# Design review: a nanobody against an Asgard DUF86 domain-containing protein

The nanobody covers a mostly helical face of a DUF86 domain-containing protein from the Asgard group, along with the loops at its edges. This surface mixes aliphatic side chains and tyrosines with charged residues, most of them acidic.

Target sequence: MIDQQRLARYKAKMQYIINNLDTAEPLTENPNDIEERALYYCLLTAIESTMDLMAMVIKDKGAIPKGDKTNIEFLKSEGLISSDLAEHLKKCNGLRNVLVHQYNGIDKEIVIESYSDVRETLNEVVNIIGGIIDES

Starting binder sequence: ELQLVESGGGLVQAGGSLTVSCAASGDISGMLYLGWSRQAPGKERELVAEIIIDGETNYADTVKGRFTISRDNAKNTLYLQMNSLKPEDTAMYYCAALRPVPTPRPEIHWGQGTQVTVSG

Here is the predicted structure of the unmutated complex.
Amino acid sequence: MIDQQRLARYKAKMQYIINNLDTAEPLTENPNDIEERALYYCLLTAIESTMDLMAMVIKDKGAIPKGDKTNIEFLKSEGLISSDLAEHLKKCNGLRNVLVHQYNGIDKEIVIESYSDVRETLNEVVNIIGGIIDES
Amino acid sequence: ELQLVESGGGLVQAGGSLTVSCAASGDISGMLYLGWSRQAPGKERELVAEIIIDGETNYADTVKGRFTISRDNAKNTLYLQMNSLKPEDTAMYYCAALRPVPTPRPEIHWGQGTQVTVSG
Repeated sequence: MIDQQRLARYKAKMQYIINNLDTAEPLTENPNDIEERALYYCLLTAIESTMDLMAMVIKDKGAIPKGDKTNIEFLKSEGLISSDLAEHLKKCNGLRNVLVHQYNGIDKEIVIESYSDVRETLNEVVNIIGGIIDES
Repeated sequence: ELQLVESGGGLVQAGGSLTVSCAASGDISGMLYLGWSRQAPGKERELVAEIIIDGETNYADTVKGRFTISRDNAKNTLYLQMNSLKPEDTAMYYCAALRPVPTPRPEIHWGQGTQVTVSG
């Protein structure tokens, strides 16, 4: 059973992910330069927060969280996420790396086209982790 | 409504330094975007500096190493420290903030600008 402080931290991070995805949605429609930057920030934040959420689950299951890719594989190997979801999470992590390392050279159309898949993927992780922490 | 007011512009000789400030009427700690842009006569507005995720900064190549963006959340103020100024830096400097509003769309707020003129 996860204590109340830890549960509150989970819930806050889950809400933060959802809020960033909701804020990003209208910014996918014909954004100007400033709106592009904000879209990138929202997606980057949502993806990073989801990776943090997975690391929190790994720690609470008594394992040592590692890098994002390794953490995704761990959750898959434990049967907590499907092979398909793990593949989509790796794509989200790839987009996160583009947003961090190629910020000034990024093609906004690629980011906009990715939004729906990112939203669906991260929402699925939030739902799964929500179920895990409720059973603890 | 969030208001942004720039100040600190003026005339400066090439090689000199200047700090411009942007005072916000509200809390800047939760903004989706904080940044400085500039517009020289006859040119399009261009990004100068911005604060991105985790407080990291991004700069236009033309100012990298010379300009520093910073913020003071307690004073709700964004700063641009400009060193080694060149005549090419002559422009109207604007600050911008994007507020995370629930609907229908996050709203961009711009200041009125402060003129920086570099002579020599």

All structures and binding outcomes here are computed, and none has been checked by experiment. Numbering runs sequentially along each chain and follows no antibody scheme. Each variant is compared with the parent sequence, meaning the best design up to that point.

## 1. R105D

If we introduce R105D, the prediction is looser binding. In CDR3, the binder's R105 forms a salt bridge with target E35, hydrogen bonds to the target backbone at P26 and E29, and rests against P26. With aspartate, the complex cannot be modelled reliably. A short, negative side chain cannot donate those hydrogen bonds and probably repels target E35. Arginine stays.

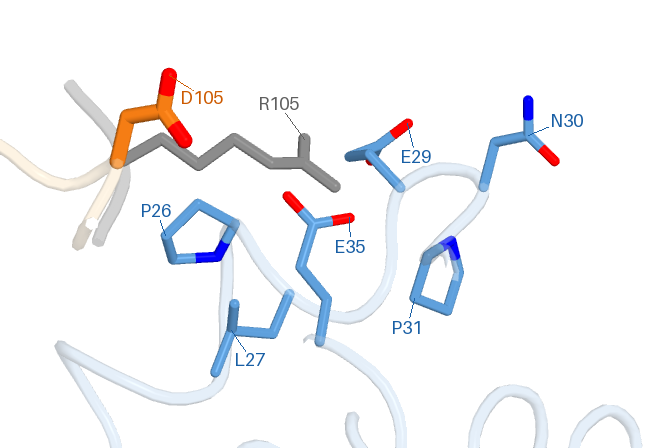
R105D beside target P26, E29 and E35, with the old side chain in gray, the new one in orange and target residues in blue. Throughout, dashed lines are the polar contacts of just the one model drawn; the text goes by what most predictions agree on, which may be fewer bonds.

## 2. L98Q

If L98Q is applied to the binder, predicted binding goes down. L98 in CDR3 lies against target I34, as do the binder's Y33, I108 and W110. The glutamine variant has no dependable placement on the target. A polar amide is probably a poor fit for this nonpolar cluster, where it would shed water with little in return.

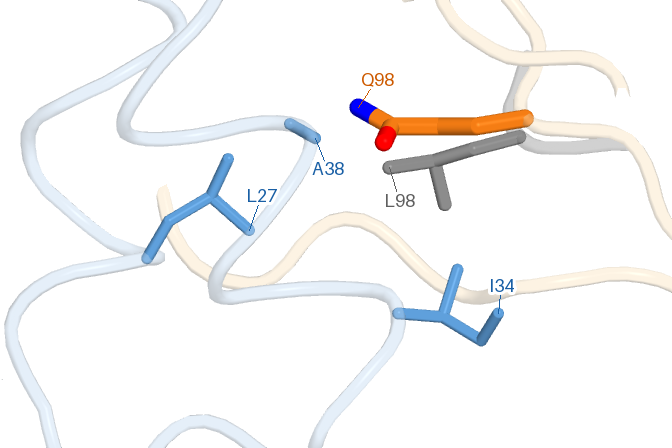
L98Q laid onto the parent's bound position, with target L27, I34 and A38.

## 3. L98R

For the L98R variant, we'd expect binding to be weaker than the parent sequence's. The leucine that meets target I34 is again removed, and again no clear binding mode emerges. Arginine is longer and charged, so this result and the glutamine result together suggest that the site prefers a nonpolar side chain. Leucine is retained.

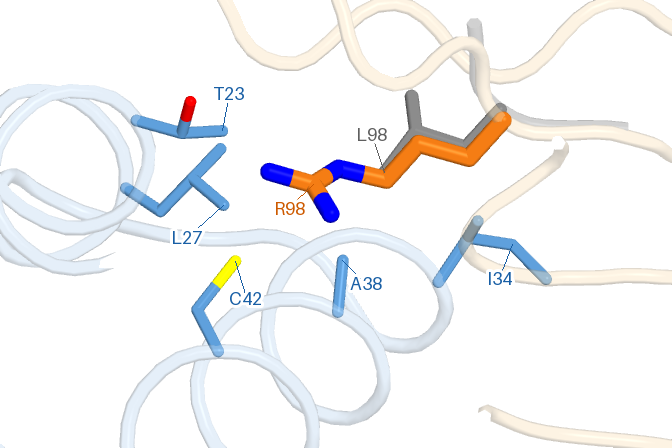
L98R laid onto the parent's bound position, with target T23, L27, I34, A38 and C42.

## 4. V101L

Versus the parent sequence, V101L is predicted to bind about equally well. Neither side chain keeps a lasting contact with the target from this CDR3 position. Elsewhere, binder I52 replaces binder L32 against target Y41, and binder I53 leaves target L44. These shifts bring no evident net benefit, and the edit is not carried forward.

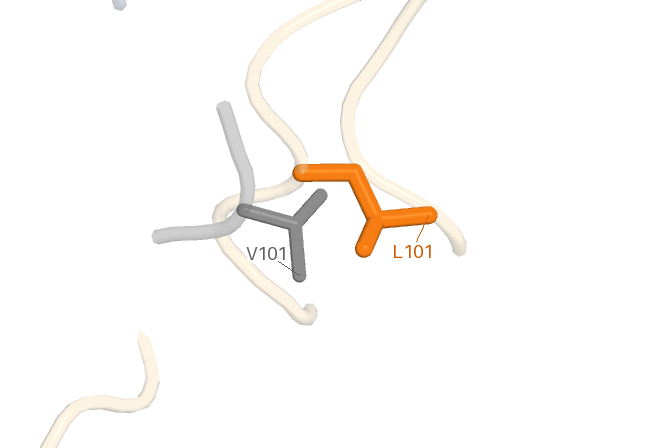
V101L, with no target residue near enough to be drawn.

## 5. E56R

E56R is worth a look, because it greatly improves predicted binding. The glutamate in CDR2 has no consistent partner, whereas arginine lies along target L44 and forms a salt bridge with target E48. Binder D54 already sits near that acidic residue, so reversing the charge at 56 plausibly turns an unfavorable patch into an attractive one.

The framework also engages: binder R45 pairs with target D33, and binder L47 meets target D33 and R37. Binder I52 and I53 lose their respective contacts with target Y103 and L44. The gain may therefore extend beyond the local charge pair. E56R enters the parent sequence.

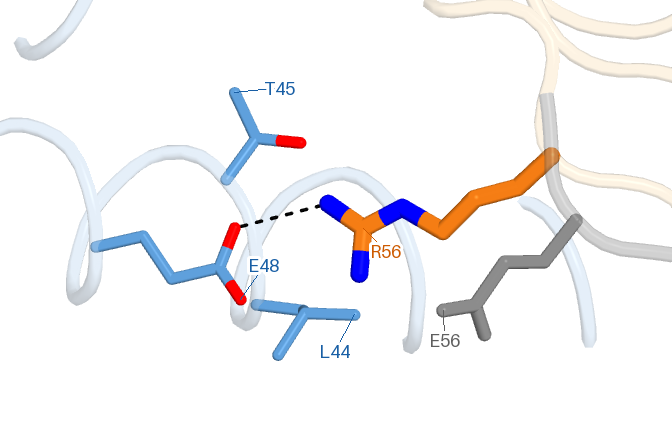
E56R with target L44, T45 and E48.

## 6. G30S

If we introduce G30S, predicted binding holds steady. Neither glycine nor serine makes a persistent target contact from this CDR1 position. The loop appears to have room for a small polar side chain but gains nothing from it, so the parent sequence keeps glycine.

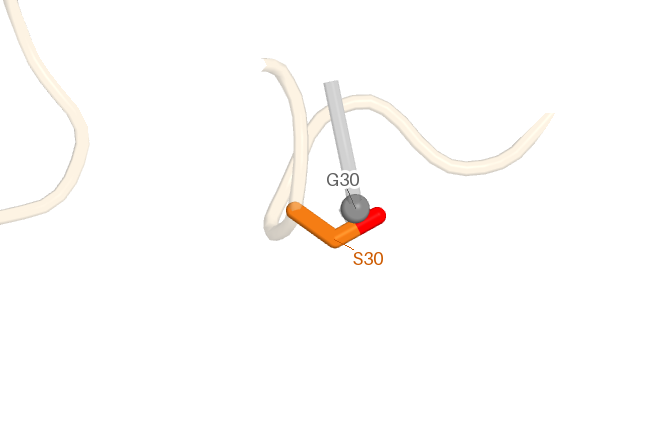
G30S, with no target residue close enough to show.

## 7. P106W

If P106W is applied, binding is expected to fall sharply. The CDR3 proline sits against target L27, and the tryptophan variant yields no trustworthy bound arrangement. Proline provides a compact nonpolar surface and restricts the backbone. Tryptophan may be too bulky here, and it also removes that restraint. The edit is set aside.

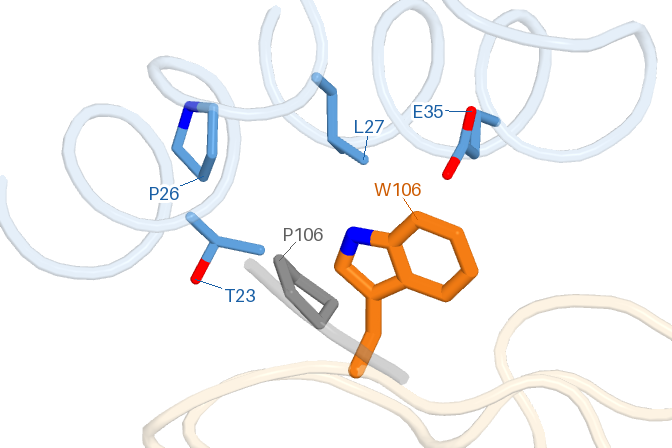
P106W with target T23, P26, L27 and E35.

## 8. P102F

For the P102F variant, we'd expect weaker binding than the parent sequence's. Neither residue engages the target consistently, so contacts do not explain the loss. One possibility is that this proline helps shape CDR3. It stays in place.

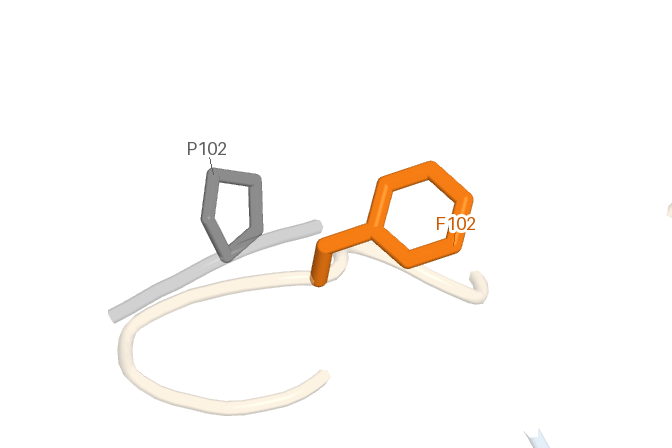
P102F, with no target residue within drawing range.

## 9. M31K

Versus the parent sequence, M31K is predicted to bind far worse. Neither side chain at this CDR1 position holds a target contact, although the salt bridge between binder R45 and target D33 disappears. That distant change does not readily account for so large a drop. Methionine may support the loop's fold in a way that charged lysine cannot, and it is retained.

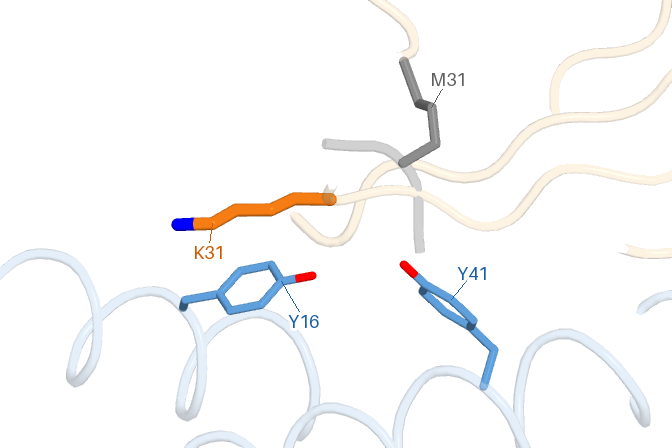
M31K with target Y16 and Y41, the parent binder laid onto the variant's bound position.

## 10. Y33Q

Y33Q deserves a look, because it severely impairs predicted binding. The CDR1 tyrosine leans on target I34 and R37, and with glutamine the binder's placement becomes uncertain. A flexible amide probably cannot replace the broad ring surface against the isoleucine and the arginine side chain. The parent sequence is unchanged.

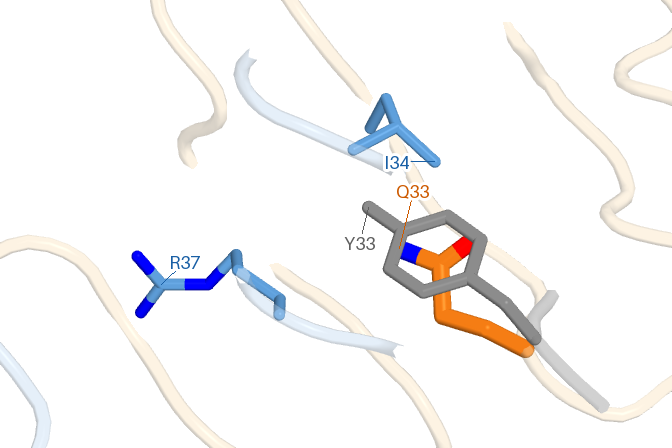
Y33Q with target I34 and R37.

## 11. R105N

If we introduce R105N, the prediction is much looser binding. The edit removes the arginine that bonds to the target backbone at P26 and E29 and pairs with target E35, and no well-defined complex results. Asparagine is neutral, so repulsion cannot be the whole problem at this position. This parent sequence seems to depend on arginine's reach and positive charge, and R105 stays.

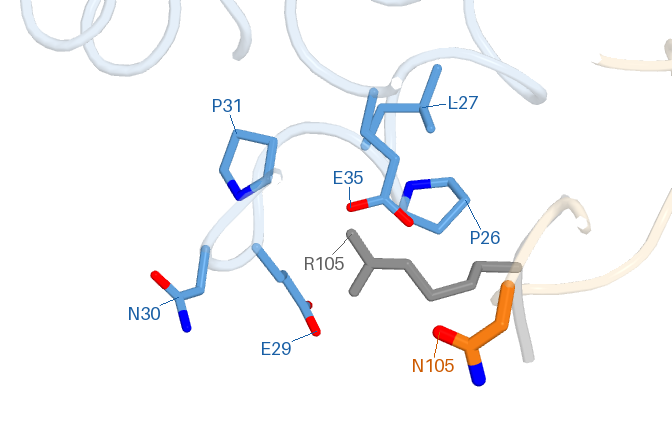
R105N with target P26, E29, N30 and E35.

## 12. P104G

If P104G is applied, predicted binding goes up. Both proline and glycine only graze target P26, but the neighboring binder R105 gains a hydrogen bond to the backbone of target N30. A freer CDR3 backbone may let the arginine settle more fully against this loop. The improvement comes even though binder L32 loses contact with target A38, Y41 and C42. P104G joins E56R in the parent sequence.

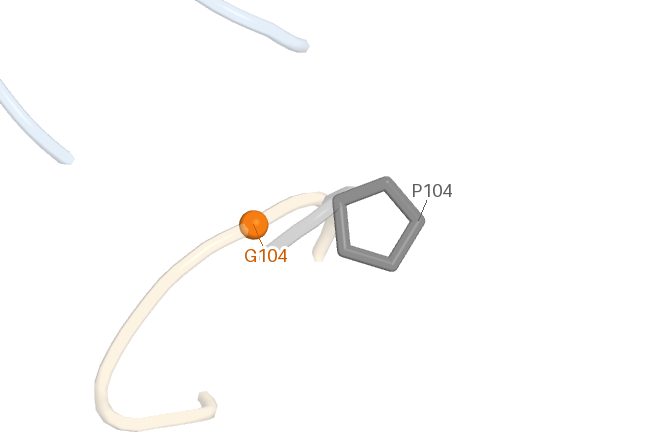
P104G in CDR3, with no target residue near enough to be drawn.

## 13. N58F

For the N58F variant, we'd expect stronger binding than the parent sequence's. In the parent, this CDR2 asparagine rests on target Y103. Phenylalanine keeps that contact and extends to target Y41 and V100, a largely hydrophobic patch that probably suits a ring better than an amide.

There are possible costs: binder R56 comes near the similarly charged target R96, and binder R105 no longer lies against target P26. On balance the variant is favored, and N58F is carried forward.

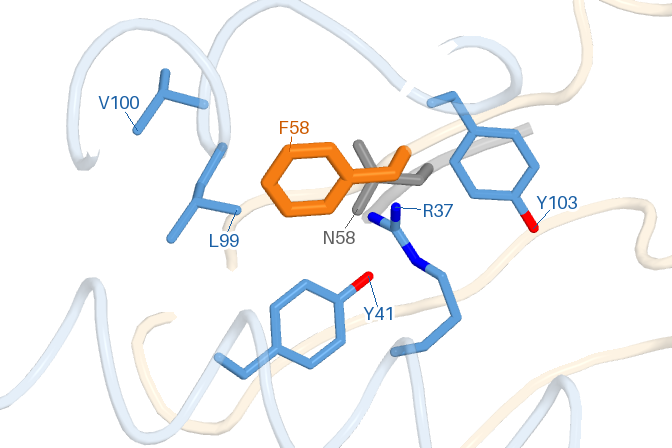
N58F with target R37, Y41, L99, V100 and Y103.

## 14. P106D

Versus the parent sequence, P106D is predicted to bind far worse. The binder's proline still meets target L27, while the aspartate variant cannot be placed with any certainty. A carboxylate is a poor partner for leucine. Since a large aromatic and a small acid both fare badly, proline's particular shape and rigidity may be what matters. It is kept.

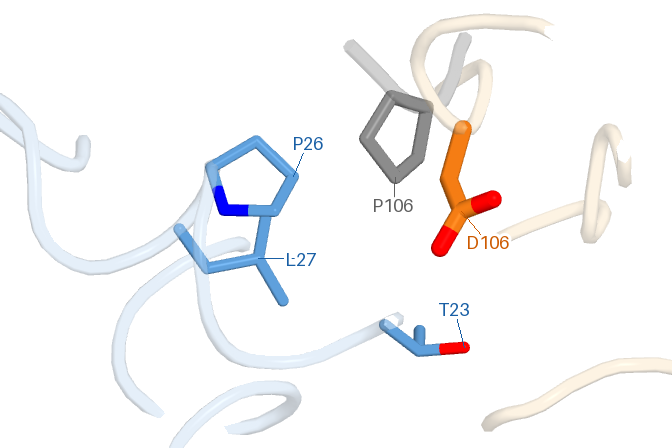
P106D laid onto the parent's bound position, with target T23, P26 and L27.

## 15. R105F

R105F is worth examining, because it greatly weakens predicted binding. The binder's arginine here bonds to the target backbone at E29 and N30 and pairs with target E35. Phenylalanine can do neither, and its complex is not reliably modelled. Nonpolar bulk appears to be no substitute at this polar site, and the edit is dropped.

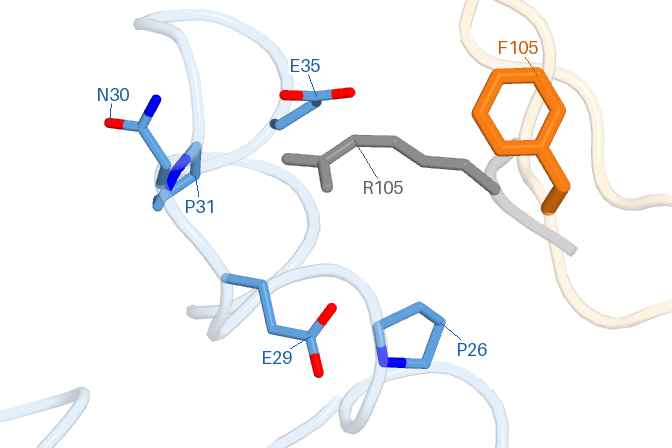
R105F laid onto the parent's bound position, with target P26, E29, N30, P31 and E35.

## 16. I52F

If we introduce I52F, the prediction is tighter binding. The CDR2 isoleucine touches target Y41, while phenylalanine spreads across target R37, A38 and Y41, probably covering that side of the helix more completely.

Its neighbors adjust as well. Binder L32 trades target T23 for Y41 and C42, and binder Y33 leaves target R37. Binder D54 gains a hydrogen bond to target Y41 and is no longer close to the negative charge of target E48, which may add to the benefit. I52F enters the parent sequence.

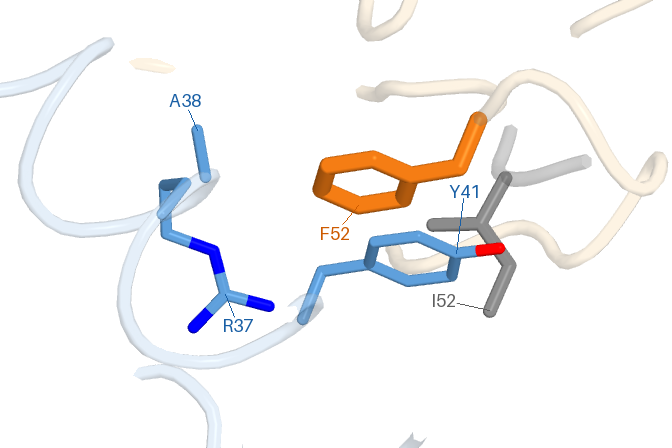
I52F with target R37, A38 and Y41.

## 17. R105N

For R105N in the current parent sequence, we'd expect binding on par with that parent's. Arginine's contacts with target P26, E29, N30 and E35 vanish, and asparagine finds no regular partner. Elsewhere, binder D61 and the backbone of binder Y59 gain hydrogen bonds to target N104, and binder L98 reaches target E35. Binder L32 leaves target C42, while binder E50 and A60 leave target Y103.

The same edit carries a large predicted penalty in variant 11. P104G, N58F and I52F may together reduce the reliance on arginine, although no variant shows which is responsible. With no gain, R105 stays.

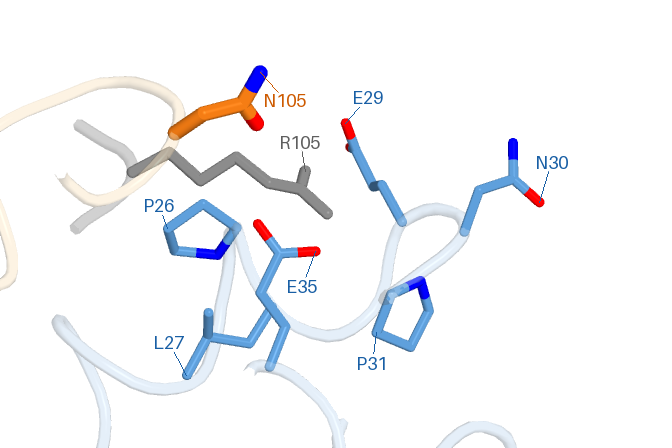
R105N with target P26, L27, E29, N30, P31 and E35.

## 18. Y33F

Versus the parent sequence, Y33F is predicted to bind about equally well. Both rings lie against target I34. Binder Y59 and D61 again gain hydrogen bonds to target N104, binder E50 and A60 leave target Y103, and binder I108 shifts from target I34 to E35. Read alongside Y33Q, this suggests that the ring matters more than its hydroxyl. Tyrosine is retained.

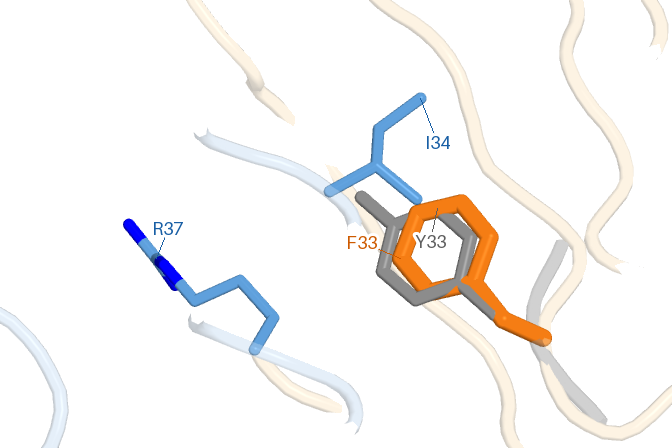
Y33F with target I34 and R37.

## The best design and what the target favors

The best design is variant 16, which carries I52F, E56R, N58F and P104G. Its interface is modelled with confidence, and its predicted binding is far better than the starting binder's.

Final binder sequence: ELQLVESGGGLVQAGGSLTVSCAASGDISGMLYLGWSRQAPGKERELVAEIFIDGRTFYADTVKGRFTISRDNAKNTLYLQMNSLKPEDTAMYYCAALRPVPTGRPEIHWGQGTQVTVSG

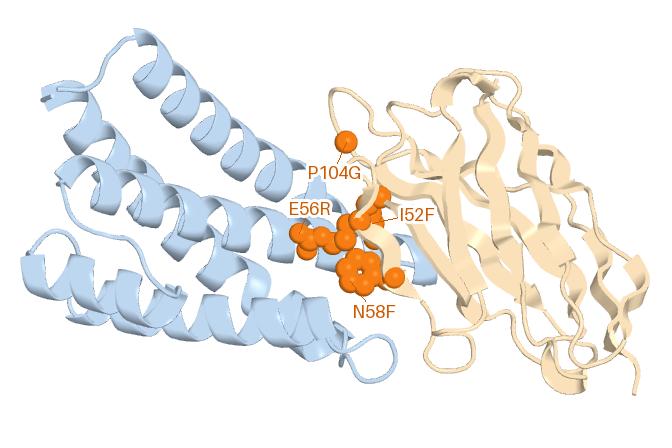
The whole final complex, with the target in pale blue, the binder in pale orange and side chains that differ from the start as orange spheres.

The predictions favor aromatic side chains in CDR2, with binder F52 over target R37, A38 and Y41, and binder F58 against target V100 and Y103. They also favor a largely nonpolar surround for target I34, supplied by the binder's L98, I108, W110 and a tyrosine or phenylalanine at 33.

The favored design matches the target's charges too. Binder R56, facing target E48, gives the largest predicted gain of any edit. Binder R45 pairs with target D33, and binder E50 with target R37. Arginine is the safest choice at binder 105, where it reaches target E35 and the nearby backbone; asparagine matches it only in the final background. Beside it, the predictions prefer glycine at 104 and proline at 106, the latter against target L27.

In the binder, the predictions argue against polar or charged residues at 98, losing the ring at 33, aspartate or phenylalanine at 105, and replacing P106. They also favor keeping the binder's M31 and P102, where the tested edits are costly even though neither residue holds a lasting contact with the target.